Mutating a minibinder against a Burkholderia barstar family protein

The target is a barstar family protein from Burkholderia, or possibly one domain of it: MIESTEAKHIAEECGHGDWLIIFLPAGIASKDQLFDAVRSTCPLVPPLYSNRSWDALADSLWSGLSEVEQERIAIFWPNAGRMKVLEPEAFSIVTDILIDLCASLADSNVTASRAKTLLIFQTSS

The starting design is a 75-residue minibinder: METEPNEDQKKRAEALIKLLGLDKLGNPEYYYDDETDEVVIYYNRGGKRKTLRFIAQPDPSDDKLLKSALVKFVN

This is the structural model for those sequences.
Amino acid sequence: MIESTEAKHIAEECGHGDWLIIFLPAGIASKDQLFDAVRSTCPLVPPLYSNRSWDALADSLWSGLSEVEQERIAIFWPNAGRMKVLEPEAFSIVTDILIDLCASLADSNVTASRAKTLLIFQTSS
Amino acid sequence: METEPNEDQKKRAEALIKLLGLDKLGNPEYYYDDETDEVVIYYNRGGKRKTLRFIAQPDPSDDKLLKSALVKFVN
């Protein structure tokens, strides 16, 4: 109840700036659903044609996000605990990928291009 | 157990607080949770206490500005 409202407040605050705001669909519970959600909402370079390779997801997402015009990106993942409970190993893998992505987008752009600020919100509802 | 964050964790917490405008809501507090390996930020909005958690990856050793994080909300 309150967390849903707080996520809206944060998204609204970001919307006053130059942010790309991405909402993943609700109900993500599996690796397949995570891949489908990212494919349908996030920029991917190159596009993903299968749901098998975590490395392909990480690389395509990094490249897609690095190419957006906005310097700041917020991704909201509603009720992320659902996947954590139902597929804990897959949830751990994708969480580590997303953490590494936040760091690499901020770091990889320092030497050649402007860094990206990436915030990913795993919300409770 | 929540303990004093190290200098890098403090810098990340303060950067996130400012980026999200949480400092405009009051004086946020932040700690390190050694059971989850997360930085925890407490703040208030509309008279209600809120909590954010994030795993503060080490930034590249030469980066002095914290720019991104994966953030968890407590239900």
């Amino acid at each position: 109840m309150i967390e849903s409202t707080e996520a809206k407040h944060i998204a609204e605050e970001c919307g006053h700036g130059d942010w790309l705001i991405i909402f993943l669909p609700a109900g993500i519970a599996s690796k397949d659903q995570l891949f489908d959600a990212v494919r349908s909402t996030c920029p991917l370079v190159p596009p993903l044609y299968s749901n098998r390779s975590w490395d392909a997801l990480a690389d395509s997402l990094w490249s897609g996000l690095s190419e957006v015009e906005q310097e700041r990106i917020a991704i909201f993942w509603p009720n992320a605990g659902r996947m954590k409970v139902l597929e804990p190993e897959a949830f751990s893998i994708v969480t580590d990928i997303l953490i590494d992505l936040c760091a690499s987008l901020a770091d990889s752009n320092v030497t050649a291009s402007r860094a990206k600020t990436l915030l990913i919100f795993q919300t409770s509802s | 157990m929540e303990t004093e964050p190290n200098e890098d964790q403090k810098k990340r917490a303060e950067a996130l607080i400012k980026l999200l405008g949480l400092d405009k809501l009051g004086n946020p507090e932040y700690y390190y949770d050694d059971e989850t390996d997360e930085v925890v930020i407490y703040y208030n909005r509309g008279g209600k206490r809120k909590t954010l958690r994030f795993i503060a990856q080490p930034d590249p050793s030469d980066d002095k500005l914290l720019k991104s994080a994966l953030v968890k909300f407590v239900n």

The site centers on a target strand running through L118, I120 and Q122. The binder lays its fourth strand alongside, with its A69 and V71 making backbone hydrogen bonds. Binder L70 rests against target L98, I99, I120 and Q122, and binder F73 against target I10, F121 and T123. From the binder's first helix, L16, L19 and L20 cover target L119, W19 and F121, respectively. At a more polar patch, binder Y43, R45 and K50 gather around target E6.

Every structure and binding outcome here is a prediction, with no measured affinity behind it. At each step, a script mutates the best design so far, called the parent. Residues belong to the binder unless marked as the target's.

1. I55L with D63E sends computed binding sharply down. I55, on the third strand, sits against target I99, while leucine only grazes it, and L70 loses target L98. Loop position 63 has no lasting contact with either acid. Isoleucine's branching may suit this hydrophobic spot better, though the two mutations are not tested apart.

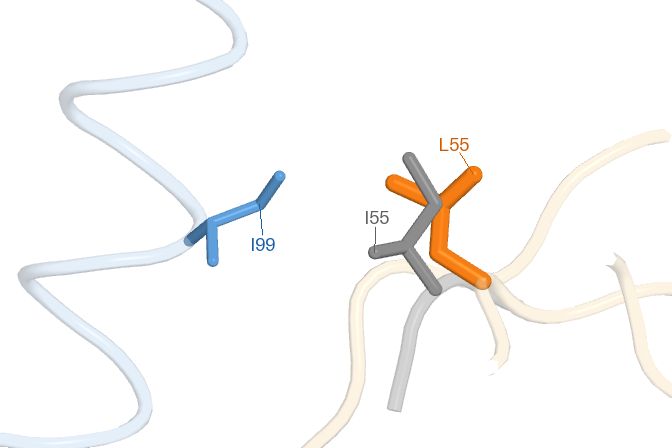
I55L beside target I99, with the old side chain in gray, the new one in orange and the target in blue. Dashes in these pictures mark polar contacts in a single prediction; only those that persist from model to model count as bonds in the text.

2. L19I with K50H is predicted to be harmful. Isoleucine still meets target W19 from the first helix, and histidine still meets target E6 from the third strand, but L70 slips off target L98. Histidine is mostly neutral, so it may be a poorer neighbor for glutamate than lysine is.

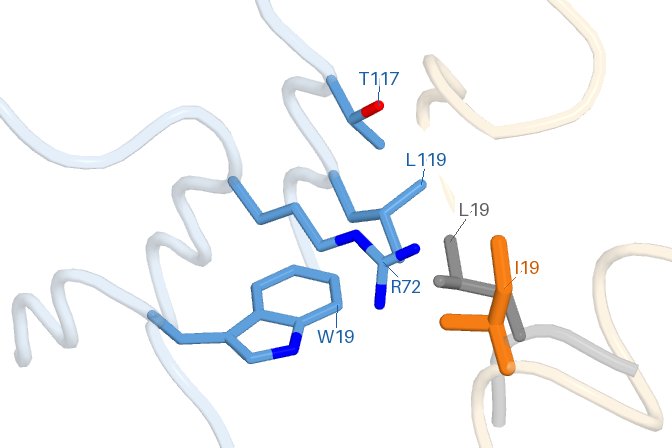
L19I with target W19, R72, T117 and L119.

3. With L19F and R45H, computed binding falls a long way. On the second strand, R45 lies against target E6 and H9 and forms a salt bridge with the glutamate; histidine keeps none of this. The pose shifts, F19 meets target F121 instead of W19, L16 leaves target L119, and Y43 and K50 stop packing against target E6. Both the missing charge and the bulkier helix residue could contribute.

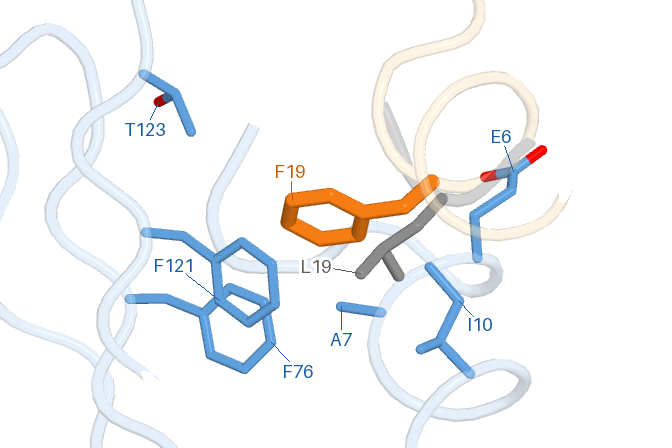
L19F with target E6, A7, I10, F76, F121 and T123, the old binder overlaid on the new pose.

4. Y43Q plus A69Q is predicted to be very harmful. In the parent, Y43 on the second strand hydrogen bonds to target E6, and the A69 backbone pairs with target L118 and I120. The mutant cannot be placed reliably on the target, so there are no new contacts to read. Removing the ring or crowding the paired strand might be responsible.

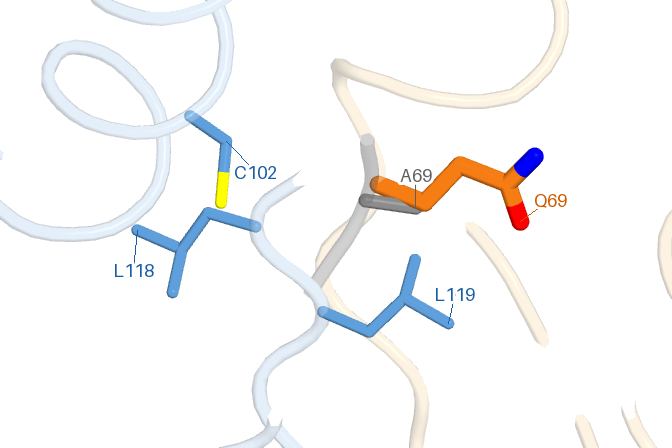
A69Q near target C102, L118 and L119.

5. L20M and V74H together take computed binding steeply down. The parent's L20 covers the ring of target F121, while V74, in the tail, just brushes target S124. Again no dependable arrangement of the complex emerges. Flexible methionine may fit the ring less well than leucine, but the histidine could equally be the cause.

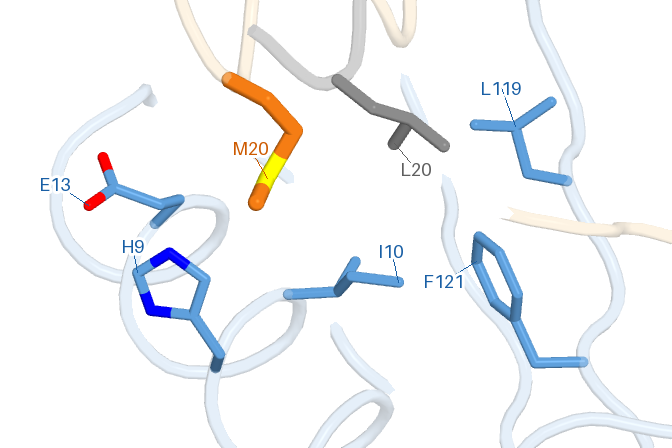
L20M among target H9, I10, E13, L119 and F121.

6. K67L with S68G is predicted to be harmless, with no clear gain, so the parent stays. In the loop before the fourth strand, S68 leans on target C102 and L118 and hydrogen bonds to the cysteine's backbone. Glycine leaves only glancing contacts, position 67 touches lightly before and after, and L70 loses target I120. The serine's bond seems dispensable, unless the new leucine compensates.

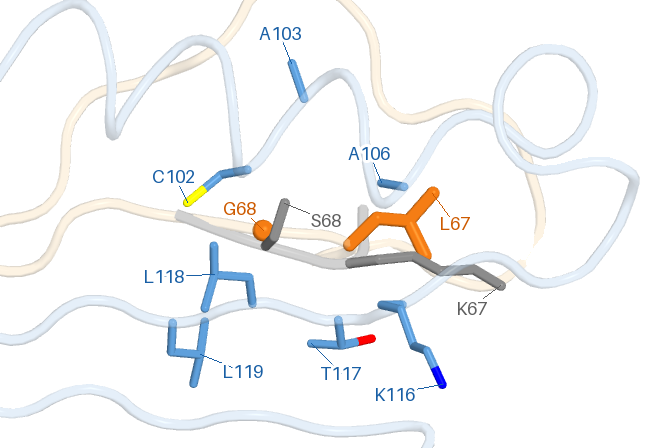
S68G and K67L with target C102, A103, A106, K116, T117, L118 and L119.

7. Computed binding goes down with S68N and N75G. N68 trades the serine's contacts for a faint touch on target A103, and the terminal glycine gives up light contact with target E3 and S124. A69 also loses its backbone bond to target L118, and L70 its contact with target L98. That loosening of the strand may explain the contrast with step 6.

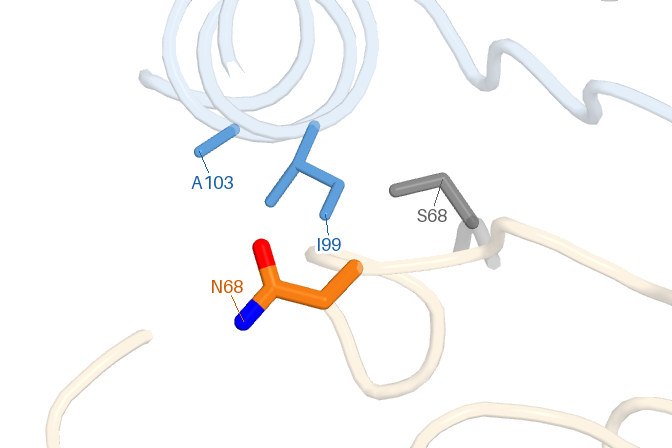
S68N near target I99 and A103, the old binder overlaid on the new pose.

8. The pair Y43F and K48L is predicted to be harmful. Phenylalanine lacks tyrosine's hydroxyl, so the hydrogen bond to target E6 disappears and the ring hardly reaches that residue. On the third strand, L48 loses the lysine's slight contact with target I2. The hydroxyl is a plausible explanation, although a positive charge leaves with it.

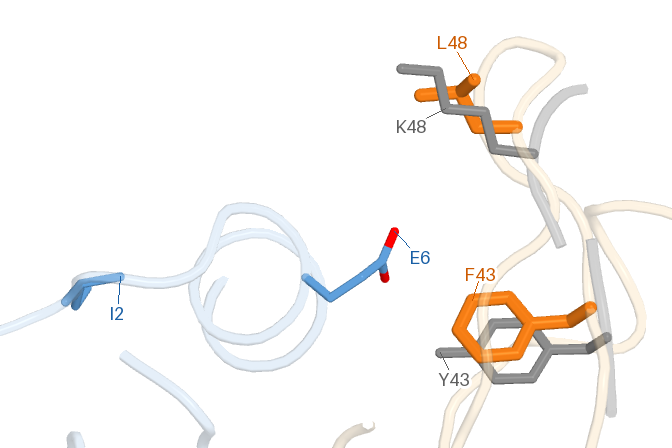
Y43F and K48L with target I2 and E6.

9. Y43W with V71L drives computed binding far down. Tryptophan lies against target E6 without the hydrogen bond. L71 meets target L119, giving up valine's packing on target F121 and its backbone pairing with target I120 and Q122. The binder shifts: L20 and L22 reach target I10 and K24 reaches target E13, while R45 stops packing against target E6 and H9. The new contacts apparently cannot replace the old ones.

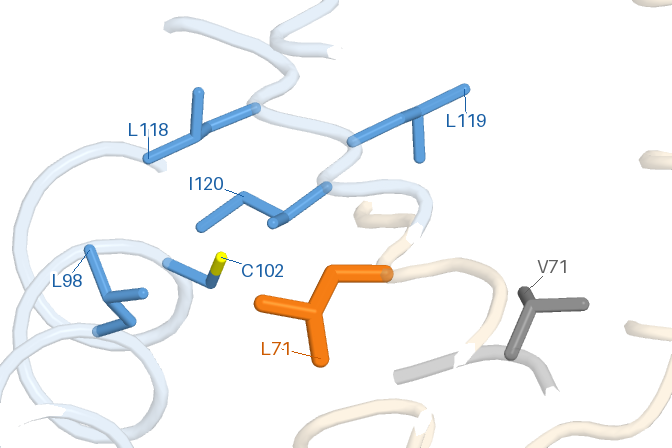
V71L with target L98, C102, L118, L119 and I120, the old binder overlaid on the new pose.

10. L20F plus L70E is predicted to be severely harmful. Both leucines occupy largely hydrophobic sites in the parent, L20 on target F121 and L70 among target L98, I99, I120 and Q122. The mutant has no trustworthy pose. Burying a charge at position 70 would probably be costly, and the larger ring at position 20 may add strain.

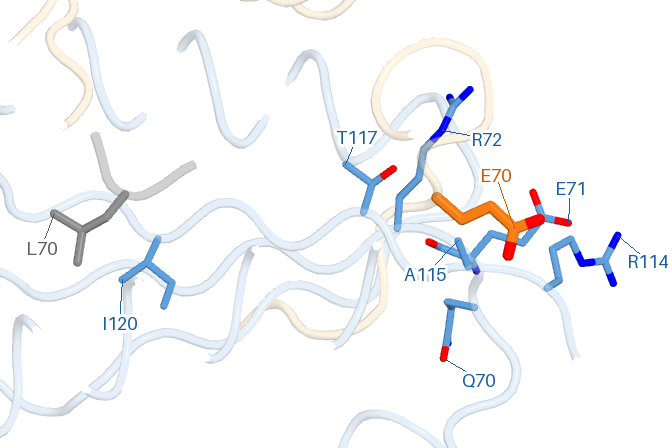
L70E with target Q70, E71, R72, R114, A115, T117 and I120, the variant overlaid on the earlier design's pose.

11. After T51L and P60G, computed binding drops heavily. Neither position, on the third strand and in a loop respectively, holds a steady contact before or after, though L70 loses target L98. Direct contacts do not explain this result. Swapping rigid proline for flexible glycine might loosen the loop that leads to the pairing strand.

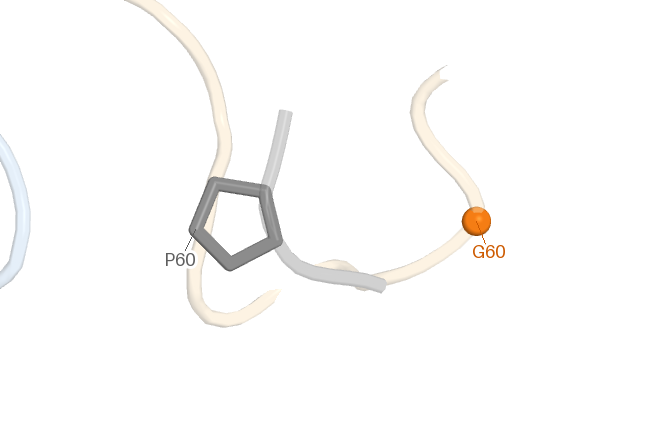
P60G, with the old binder overlaid on the new pose and no target residue near enough to draw.

12. Y30I with L66N is predicted to be helpful, and this design becomes the parent. Neither position 30, on the first strand, nor loop position 66 makes steady contact in either form. The gain in contacts appears at the tail, where N75 settles against target T5 and hydrogen bonds to the backbone of target E6 and A7. The effect looks indirect and cannot be assigned to one mutation.

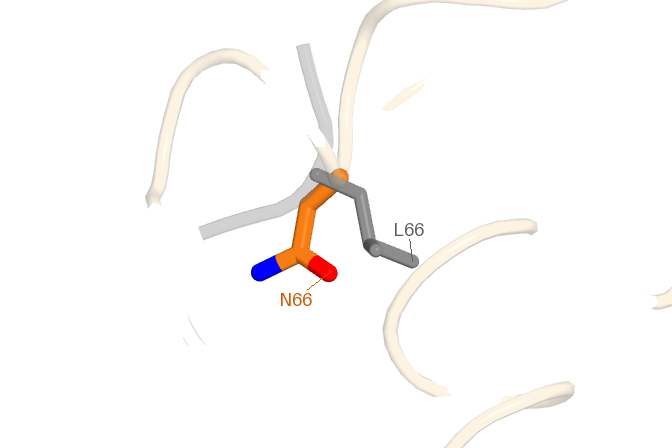
L66N, with no target residue near enough to draw.

13. L19F and L70I bring computed binding far below that of the new parent. F19 keeps target W19 and adds target R72, T117 and L119, whereas I70 retains the leucine's partners except target L98. Elsewhere, K64 loses its bond to the backbone of target A115, L65 leaves target A106, and F73 loses its backbone bond to target S124. Extra contact at the helix seems not to offset a poorer fit along the strand and loop.

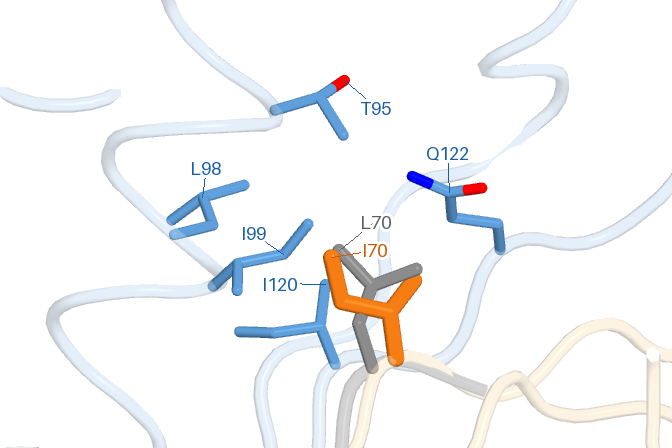
L70I among target T95, L98, I99, I120 and Q122.

14. With L65G and K67V, computed binding goes up, and both loop mutations carry forward. Glycine gives up the leucine's packing against target A103 and A106, while valine, like lysine, only skims target T117 and L119. K64 also lets go of target A115, and N75 of the target S125 backbone. These losses do not explain the improvement; perhaps the loop can adopt a less strained shape.

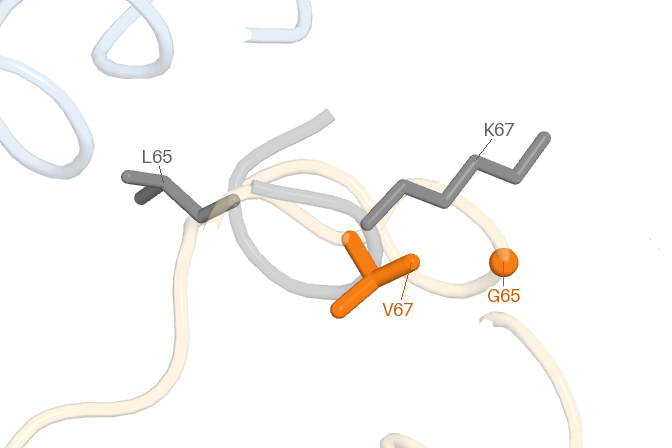
L65G and K67V, with the old binder overlaid on the new pose and no target residue near enough to draw.

15. M1G plus P58F is predicted to be harmful. Neither the first residue nor loop position 58 steadily touches the target, before or after. Q57 gains contact with target C102 and A103, but L70 loses target L98, and F73 loses target A7 and its backbone bond to target S124. Replacing the proline may reshape the loop at the fourth strand's expense.

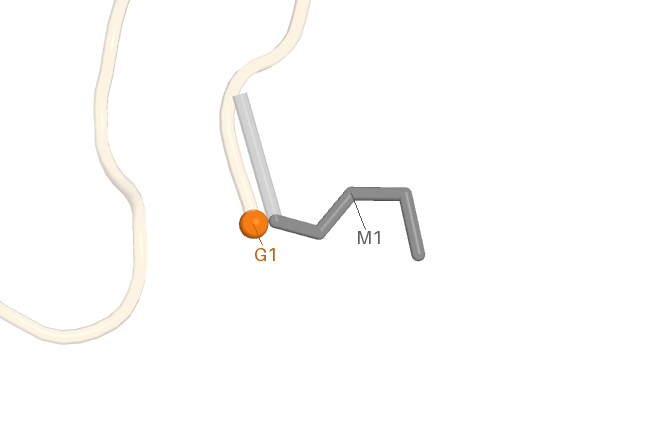
M1G, with no target residue near enough to draw.

16. Computed binding goes sharply down with L19M and A69I. Methionine keeps target W19 and adds target T117; isoleucine keeps the backbone pairing and adds packing against target L119. V67 gains a hydrogen bond to target T117, and S68 bonds to the backbone of target C102 and K116. Yet L70 loses target L98, and F73 loses target E6 and A7. Bulk at position 69 may unseat the strand's larger side chains, which would also fit step 4.

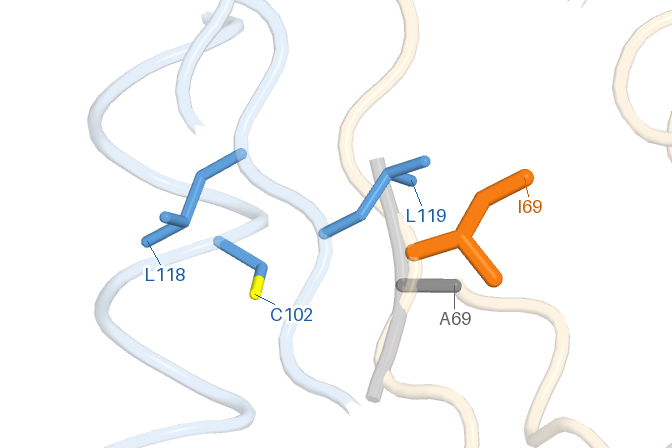
A69I near target C102, L118 and L119.

17. V71Q with V74E is predicted to be very harmful. Glutamine keeps the contact with target F121 and the backbone bond to target Q122, but drops the bond to target I120. E74 loses the valine's light touch on target E6 and S124. Although L52 reaches target F121, S68 and A69 lose their bonds to target L118, and L70 leaves target L98. Valine favors strand geometry, which may be why both this step and step 9 disturb the pairing.

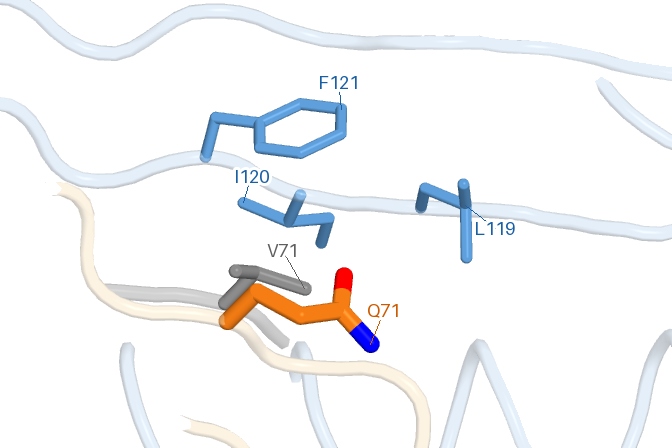
V71Q beside target L119, I120 and F121.

18. K50H and S68A lower computed binding. Histidine stays against target E6, while alanine keeps target C102 but loses the serine's packing and hydrogen bond with target L118. Farther along, F73 and N75 lose bonds to the backbone of target S124 and E6, respectively. Since step 6 tolerates losing the serine and step 2 also includes K50H, the lysine's charge may matter, though no step isolates it.

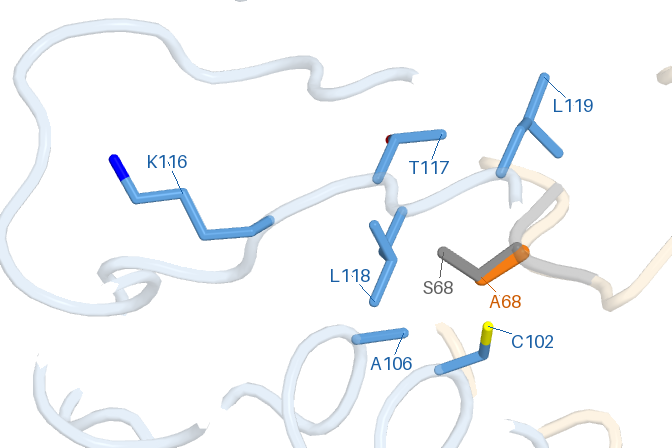
S68A with target C102, A106, K116, T117, L118 and L119.

The best design overall comes from step 14. It carries Y30I, L65G, L66N and K67V, has a confidently modelled interface, and is predicted to bind better than the start: METEPNEDQKKRAEALIKLLGLDKLGNPEIYYDDETDEVVIYYNRGGKRKTLRFIAQPDPSDDKGNVSALVKFVN

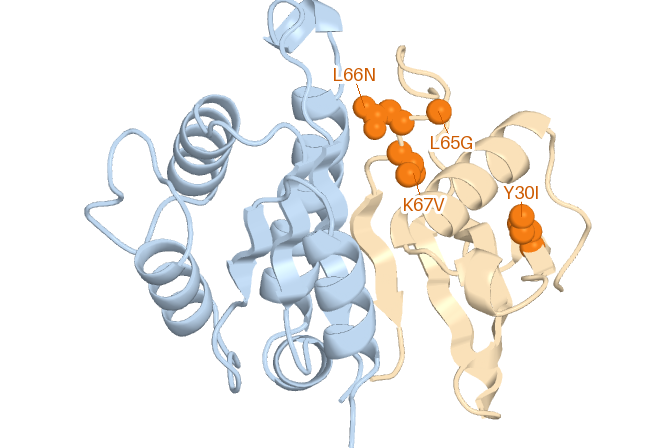
The final complex, with the target in pale blue, the binder in pale orange and side chains that differ from the start as orange spheres.

So what does this target want from a binder? The predictions favor a strand paired with the target backbone from L118 to S124. Along it, they favor a small alanine at 69, a leucine at 70 that reaches target L98, a compact valine at 71, and a phenylalanine at 73 against target I10 and F121. Around that strand, the best design keeps aliphatic side chains at 16, 19, 20 and 55. Near target E6, the predictions favor hydrogen bond donors and positive charge, supplied by Y43, R45 and K50, while N75 bonds to the nearby target backbone and K24 forms a salt bridge with target E13.

Because the mutations come in pairs, these preferences are inferences. The predictions argue against bulk or polarity at 69 to 71, stripping the polar groups around target E6, and replacing the prolines at 58 and 60. Added contacts are a poor trade when the strand's own contacts slip. Both predicted gains leave the central interface residues unchanged and include mutations at 65 to 67, in the loop leading into the paired strand.